The target is a sulfurtransferase from Entomoplasmatales: MKDFVSNKDFKKMIKNGWIAVDVRTVYELSFLTKIQEAINCPYPDIIKNMDKLFPDKDSKLIFFCNAGNRSGLVARTYRHQGYKNAYFLQNGIEGLENNF

The starting antibody Fv, with heavy chain (HC) and light chain (LC) each numbered sequentially: VH: DVQLQESGPSLVKPSQTLSLTCSVTGDSESVALGSWIRKFPGNRLEYMGYVSNRGRTLYNPSLKSRISITRDTSKNQYYLDLNSVTTEDTATYYCANKSGDYWGQGTLVTVSA VL: DIVLTQSPATLSVTPGNSVSLSCRASQSLFRALHWYQQKSHESPRLLIKYATELESGIPSRFSGSGSGTDFTLSINSVETEDFGMYFCQQDLDEFTTFGGGTKLEIK

Predicted complex (target, then binder):
């Protein structure tokens, strides 16, 4: 029932082939910490182009942003559109410890 | 379960710094983004800002020159410093996680000569 | 800055009647709008997330609707325990903001 994942689950799921999706803007990523394993699909285009970006509705997706605001909206929107494996990182990248 | 509790003075003189502590007990991951919110007389809420586990802060632009939010993860605490207070800073101050699931009880701070 | 305008400022109601509280945003939030209740001498309590999703433990007489810029909190058959302040909060911007609140009081 929960649509978010904890920091611990995030790490485990990425190791198990889940796709980490950074929904922050290209501008933000020019000066903010990134996760190397993640792909960048900025909000709001991540919502507008979901069928094109992730045509397989069984895709295993974990969205994140700085604090979970945009990514929470994205995950919920994806679930309403049939992406049952869409989650967001509960507290964003800012909730992760520095040794992630 | 997680609990948050505000502590600090209830009376502060104008031009001084208001300093408050939020103590977190229980699951600290739930408060990975520690926020401060205040409620003015007249029931208006104002989000003041947050501090993250990574030490990044985000402040209300109207307070940016006067506010500092810091944390000490070893004590499971985070702090509010609001400089150069006036009587307009009289409010009930809350700490809460950014998601809004957990709130402290609130502490009334009066700024008066 | 995203501005939230709540109306009315005060709403007087007899218990048993139904009410609707309005929150209007200065720009589209999609569904990134949350509702809080605050009773006298208590901390705010999260009622509804993402415009329509009732939080665990909140009575089913509470419901939320809307998307974009216009949002409504509805209370079906108001009970005496429901009196207090109601706030909307936008969660689209990393810097979150609150509406001015609606006071629900006994008529």
């Amino acid at each position: 029932m929960k649509d978010f994942v904890s920091n611990k689950d995030f790490k485990k799921m990425i190791k198990n082939g889940w796709i980490a999706v950074d929904v922050r803007t290209v501008y933000e990523l020019s000066f903010l910490t990134k996760i190397q394993e993640a792909i960048n699909c900025p909000y709001p285009d991540i919502i507008k182009n979901m069928d094109k970006l992730f045509p397989d509705k069984d895709s295993k997706l974990i969205f994140f942003c700085n604090a979970g605001n945009r990514s929470g909206l994205v995950a919920r929107t994806y679930r309403h559109q049939g992406y049952k494996n869409a989650y967001f990182l509960q507290n964003g990248i800012e909730g992760l410890e520095n040794n992630f | 379960d997680v609990q948050l509790q505000e502590s600090g003075p209830s009376l502060v003189k104008p031009s001084q710094t208001l300093s408050l502590t939020c103590s977190v007990t229980g699951d600290s991951e739930s408060v990975a983004l520690g926020s401060w919110i205040r409620k003015f007389p007249g029931n208006r809420l104002e989000y003041m800002g947050y501090v993250s586990n990574r030490g990044r802060t985000l402040y209300n632009p109207s307070l940016k020159s006067r506010i500092s939010i810091t944390r000490d993860t070893s004590k499971n605490q985070y702090y509010l410093d609001l400089n150069s207070v006036t009587t307009e800073d009289t409010a009930t101050y809350y700490c809460a996680n950014k998601s809004g699931d957990y709130w402290g009880q609130g502490t009334l701070v009066t700024v008066s000569a | 800055d995203i501005v939230l305008t709540q109306s009315p400022a005060t709403l007087s109601v007899t218990p048993g009647n139904s009410v609707s509280l309005s929150c209007r945003a200065s720009q589209s939030l999609f569904r990134a709008l949350h509702w809080y209740q605050q009773k006298s001498h208590e901390s705010p309590r999260l009622l509804i997330k993402y415009a329509t999703e009732l939080e665990s433990g909140i009575p089913s007489r509470f419901s939320g609707s809307g998307s974009g810029t216009d949002f409504t909190l509805s209370i079906n058959s108001v009970e005496t325990e429901d009196f207090g302040m109601y706030f909307c909060q936008q969660d689209l911007d990393e810097f979150t903001t609150f509406g001015g609140g609606t006071k629900l009081e006994i008529k």

All structures and effects on binding here are computed predictions, not measurements.

## Design 1

HC S52R replaces a serine hydrogen-bonded to target E94, and LC L29F a leucine grazing target L73. Predicted binding with this pair worsens sharply. No reliable pose emerges. Arginine may be too bulky for the serine's place, though either swap could be responsible. The starting sequence remains the template.

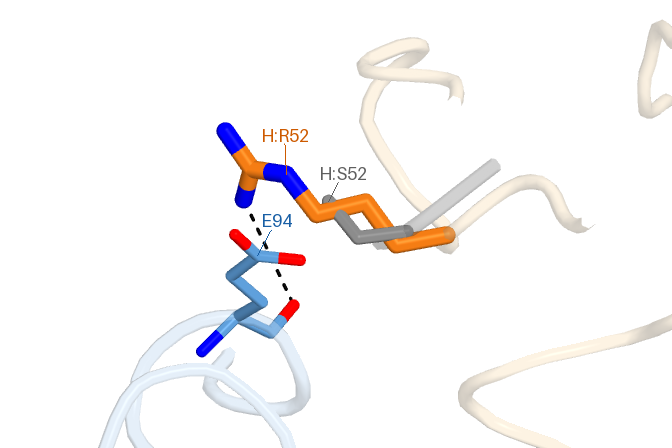
HC S52R near target E94, with the old side chain gray, the new one orange and target residues blue. The close-ups each come from a single predicted structure, whose polar contacts are dashed; some don't hold up in repeat predictions, and the text doesn't count them.

## Design 2

LC R31I changes a residue resting against target H80. LC E94K changes one that hydrogen-bonds to target N66 but lies near the like-charged E28. Once both are in, affinity is expected to be much lower. LC I31 shifts to target L73, while LC K94 finds no steady partner. Losing the N66 bond may outweigh any relief of repulsion.

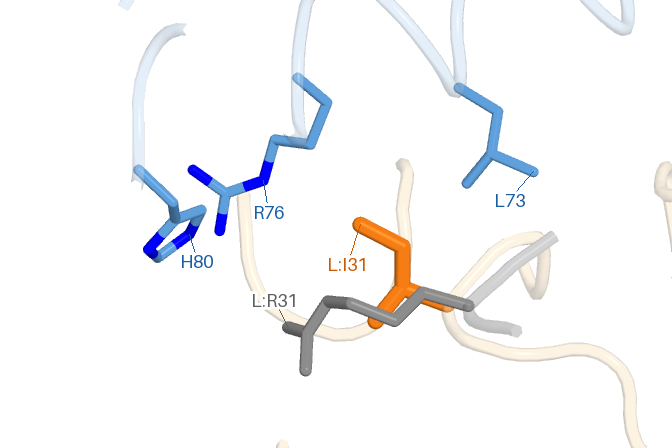
LC R31I with target L73, R76 and H80.

## Design 3

HC E29D shortens a residue hydrogen-bonded to target N7 and N91, and HC L33A trims one lying against target A67, N91 and E94. The pair on the target: probable severe impairment. The complex cannot be modelled with confidence. Shorter side chains plausibly sacrifice both reach and packing.

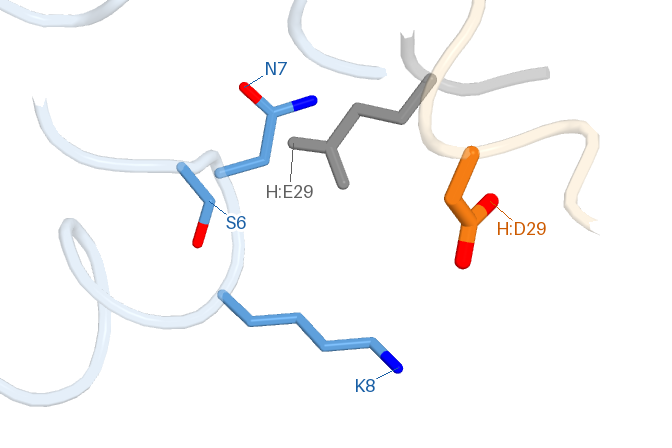
HC E29D with target S6, N7 and K8.

## Design 4

HC K98H replaces a lysine that touches target A67 and hydrogen-bonds to N69. LC T96S sits at a position without steady target contact. Introduced together, they leave predicted affinity about the same. Histidine keeps both partners, suggesting that hydrogen bonding matters more here than a full positive charge. Neither swap is carried forward.

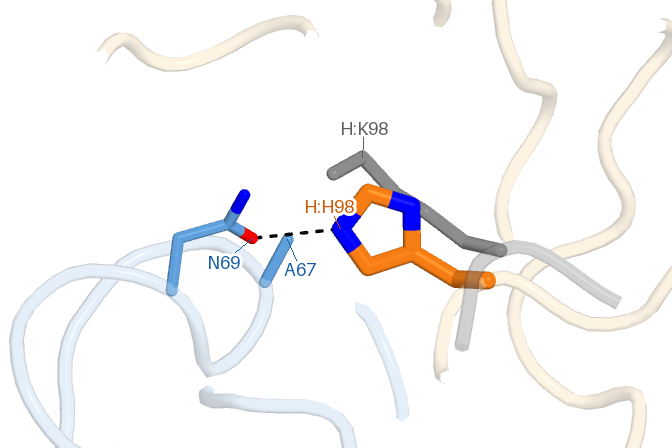
HC K98H with target A67 and N69.

## Design 5

HC R56N changes a residue packed against target E94, and LC E94N removes the acid bonded to target N66. Modelled binding with these swaps worsens. HC N56 adds a hydrogen bond to target E94, but LC N94 disengages and LC D91 loses a bond to target N69. A neutral amide seems a poor substitute for the acid.

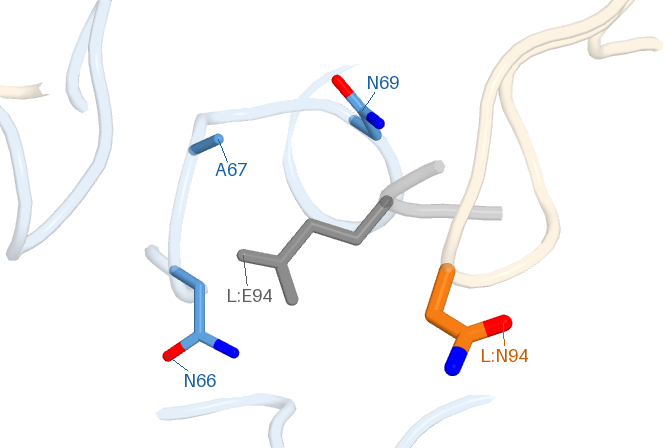
LC E94N with target N66, A67 and N69.

## Design 6

HC R54S replaces an arginine that bonds to the target I93 backbone and contacts E94 and N98. LC E94D shortens the partner of target N66. With both in the sequence, computed affinity is lower. HC S54 only brushes target E94, whereas LC D94 keeps N66 and gains a salt bridge to target R70, albeit near target E28 and E94. The lost HC contacts look the likelier cost.

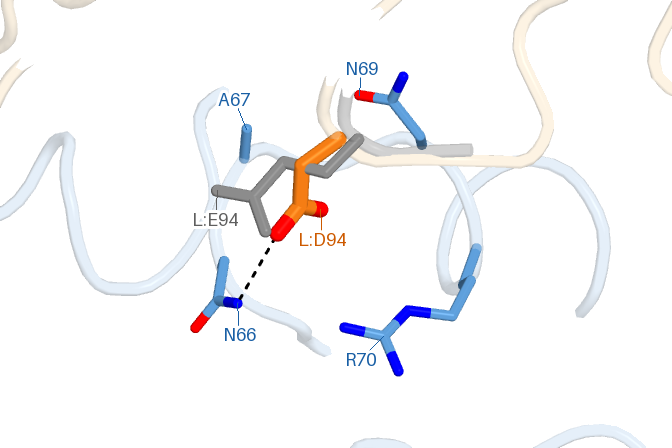
LC E94D with target N66, A67, N69 and R70.

## Design 7

LC L29E alters the leucine grazing target L73, and LC D91Q the aspartate hydrogen-bonded to target N69. These swaps on the target: probable impairment. LC Q91 still touches N69 but loses its hydrogen bonds, perhaps because it is too long. LC E29 only skims target Y43, and neighboring LC F30 leaves target L73.

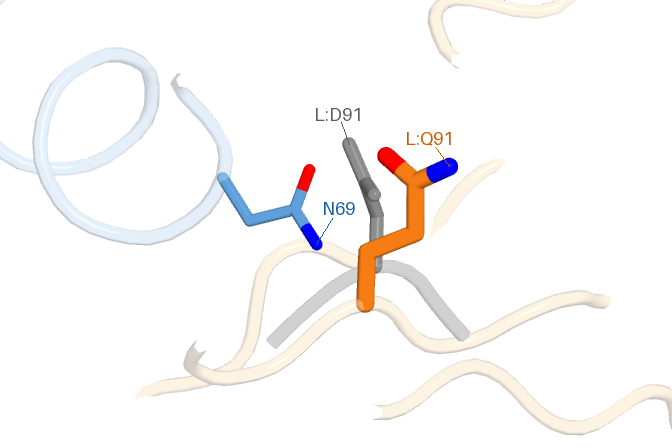
LC D91Q with target N69.

## Design 8

LC L92E replaces a leucine resting on target Y43, and LC D93N an aspartate just reaching target N69. Introduced into the binder, they compromise predicted affinity. LC E92 hardly meets Y43, LC N93 has no steady contact, and HC K98 loses target A67 and N69. The aromatic ring probably suits a hydrophobic neighbor better than an acid.

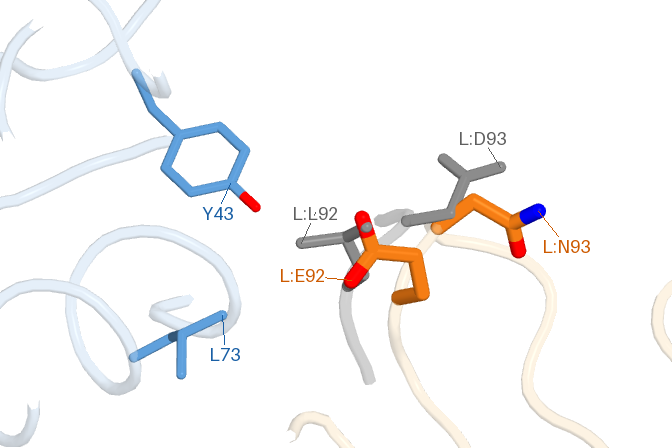
LC L92E and D93N with target Y43 and L73.

## Design 9

HC E29S removes the acid bonded to target N7, and LC E94L the one bonded to target N66. Binding with both is predicted to worsen greatly. There is no dependable pose to inspect, but serine has less reach and leucine's side chain cannot hydrogen-bond, so two polar anchors may be lost together.

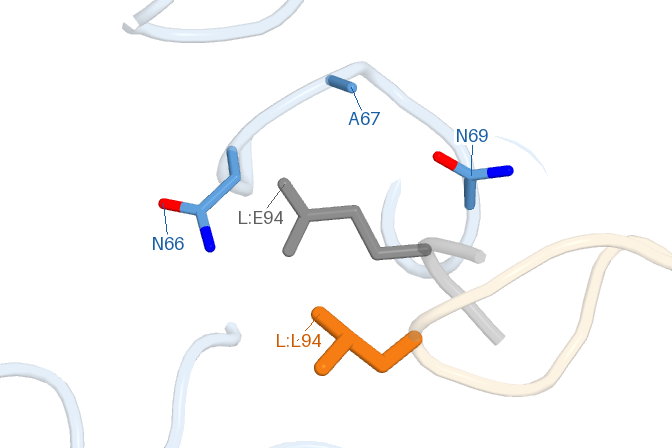
LC E94L laid onto the template's pose, with target N66, A67 and N69.

## Design 10

HC R54Y changes the arginine contacting target I93, E94 and N98, and LC D93E lengthens the residue just reaching target N69. Once both are in, expected affinity is higher. HC Y54 lies against target L96 and E97, and LC E93 bonds to N69 through its backbone. HC Y50 now bonds to target E94 and LC E94 pairs with target R70, though HC E29 loses its bonds to target N7. Ring packing and the added polar contacts may both help. This becomes the template.

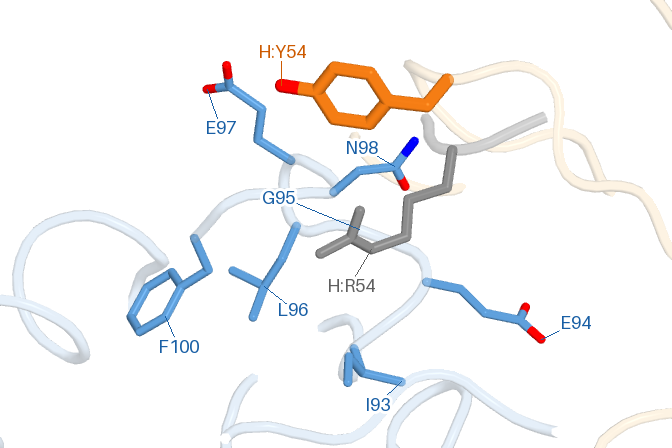
HC R54Y with target I93 through N98 and F100.

## Design 11

HC S52T adds a methyl group to the serine bonded to the target E94 backbone. LC Y50F removes the hydroxyl from a ring lying against target G72, L73 and R76. The pair on the target: probable major impairment. No trustworthy pose results. Crowding at HC 52 would fit design 1, but the missing hydroxyl could matter too.

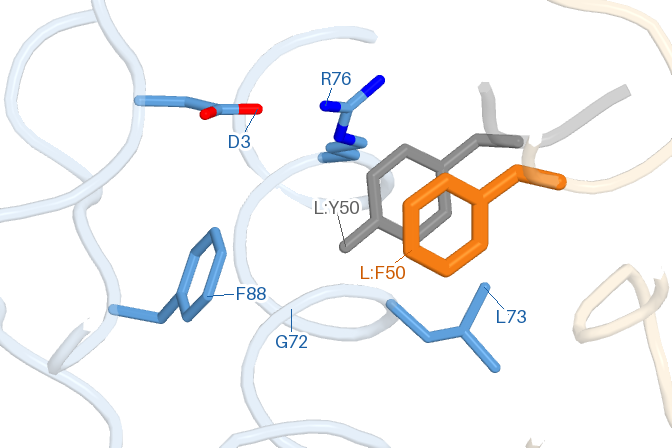
LC Y50F with target D3, G72, L73, R76 and F88.

## Design 12

LC F30H changes the ring on target L73, and LC D91N neutralizes a hydrogen-bond partner of target N69. Together they give an improved predicted affinity. LC H30 keeps L73 and adds packing and a hydrogen bond with target Y43. LC N91 holds N69 by both side chain and backbone, suggesting that length matters more than charge there. Both swaps join the template.

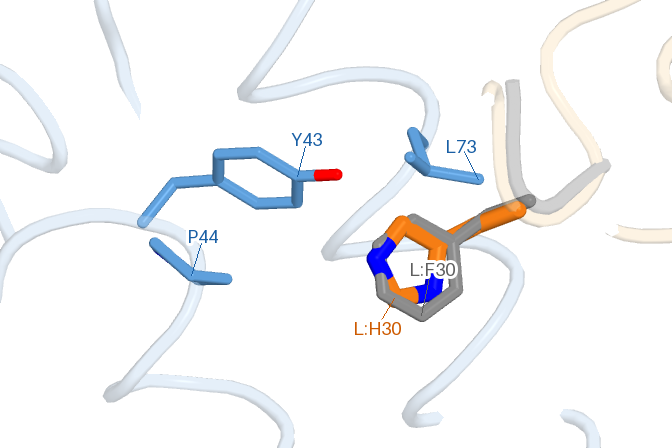
LC F30H with target Y43, P44 and L73.

## Design 13

LC E53D shortens an acid that pairs with target R76 and bonds to H80. LC E94D shortens the one engaging target N66 and R70. Computed binding with these swaps improves. Both aspartates keep those partners and LC N91 loses a backbone bond, so the contacts do not explain the gain. The return of LC E94D does support HC R54S as the liability in design 6. This is the new template.

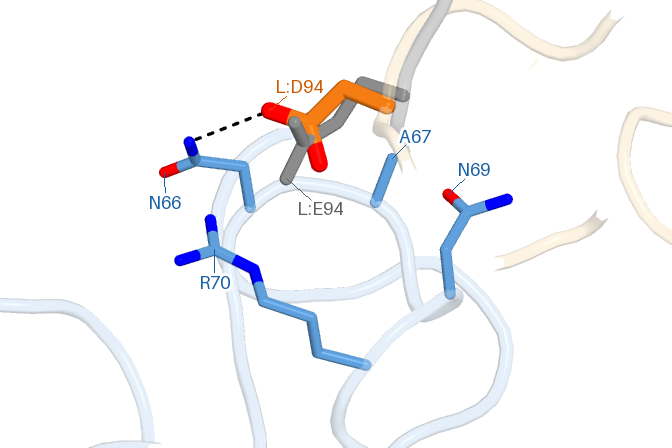
LC E94D with target N66, A67, N69 and R70.

## Design 14

HC L33Y enlarges the leucine set against target A67, N91 and E94, and LC D94W replaces the acid held by target N66 and R70. With both present, modelled affinity is far lower. The pose becomes uncertain. Either ring could crowd the interface, and tryptophan cannot form the salt bridge.

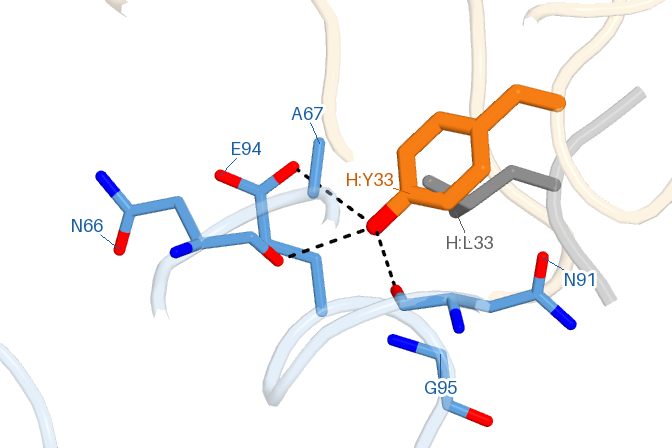
HC L33Y with target N66, A67, N91, E94 and G95.

## Design 15

HC L33G removes that same leucine side chain, and HC Y54F takes the hydroxyl off the ring on target G95, L96 and E97. These swaps on the target: probable impairment. HC F54 keeps all three contacts, but HC G33 has no steady ones, and HC Y50 stops packing against target A67 and E94. The gap left by leucine is the likelier cause.

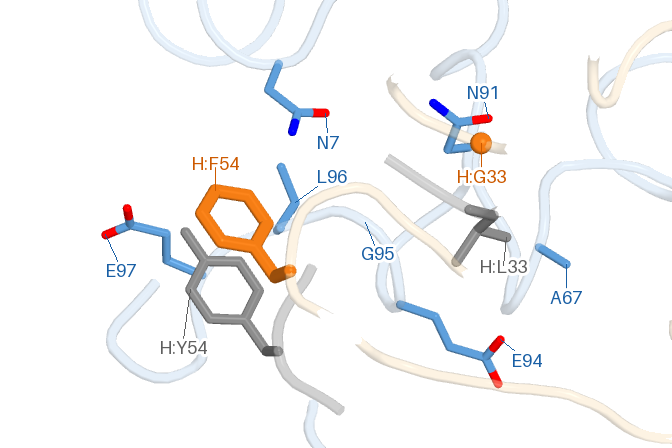
HC Y54F and L33G with target N7, A67, N91 and E94 through E97.

## Design 16

HC Y50N replaces a tyrosine that covers target A67 and E94 and hydrogen-bonds to the latter. LC H30W enlarges a ring now touching target I47 and L73. Introduced together, they reduce predicted affinity. LC W30 adds target Y43 and K48, but HC N50 loses contact and HC L33 slips off target E94. The wider LC footprint apparently cannot offset those losses.

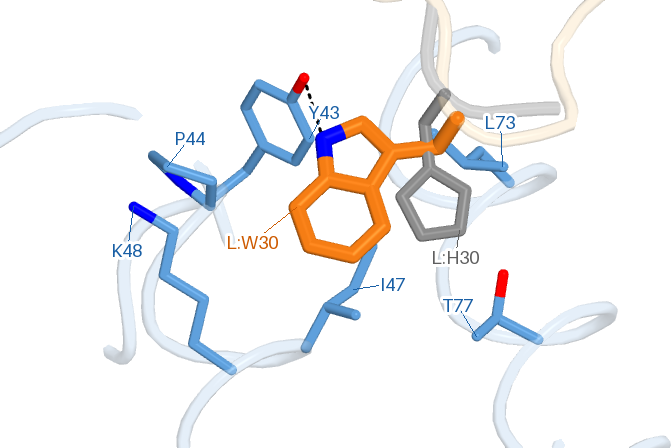
LC H30W with target Y43, P44, I47, K48, L73 and T77.

## Overall result

Design 13 is the best, with a confidently modelled interface and far better predicted binding than the start. It carries HC R54Y and LC F30H, E53D, D91N, D93E and E94D.

Its sequence: VH: DVQLQESGPSLVKPSQTLSLTCSVTGDSESVALGSWIRKFPGNRLEYMGYVSNYGRTLYNPSLKSRISITRDTSKNQYYLDLNSVTTEDTATYYCANKSGDYWGQGTLVTVSA VL: DIVLTQSPATLSVTPGNSVSLSCRASQSLHRALHWYQQKSHESPRLLIKYATDLESGIPSRFSGSGSGTDFTLSINSVETEDFGMYFCQQNLEDFTTFGGGTKLEIK

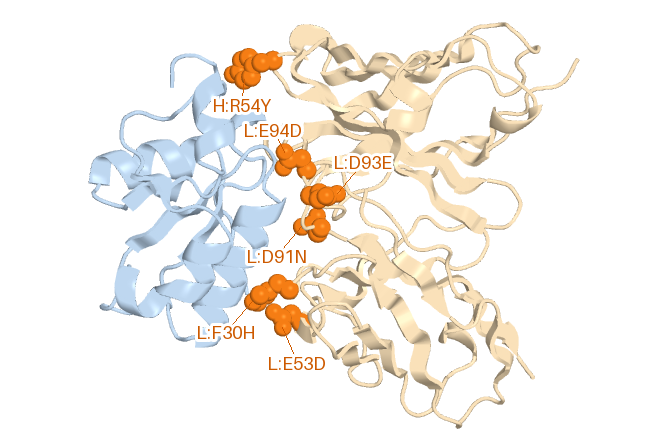
The whole final complex, target pale blue and binder pale orange, with changed side chains as orange spheres.

## What the target wants

Since swaps came in pairs, single-position preferences are inferences. Around target A67, N91 and E94 through E97, the predictions favor leucine at HC 33, tyrosine at HC 50, a small serine at HC 52 and an aromatic ring at HC 54. HC E29 supplies hydrogen bonds near target N7.

Target N69 suits polar partners: asparagine at LC 91, the backbone of LC E93, and lysine or histidine at HC 98. Acids at LC 53 and 94, aspartates in the best design, meet target R76 and R70. LC H30, Y50 and L92 cover the patch around target Y43, I47 and L73.

The predictions argue against resizing HC 33, enlarging HC 52, shortening HC 29, shrinking HC 50 or 54, charging LC 92, dropping the LC Y50 hydroxyl, or removing the acid at LC 94, despite its closeness to target E28.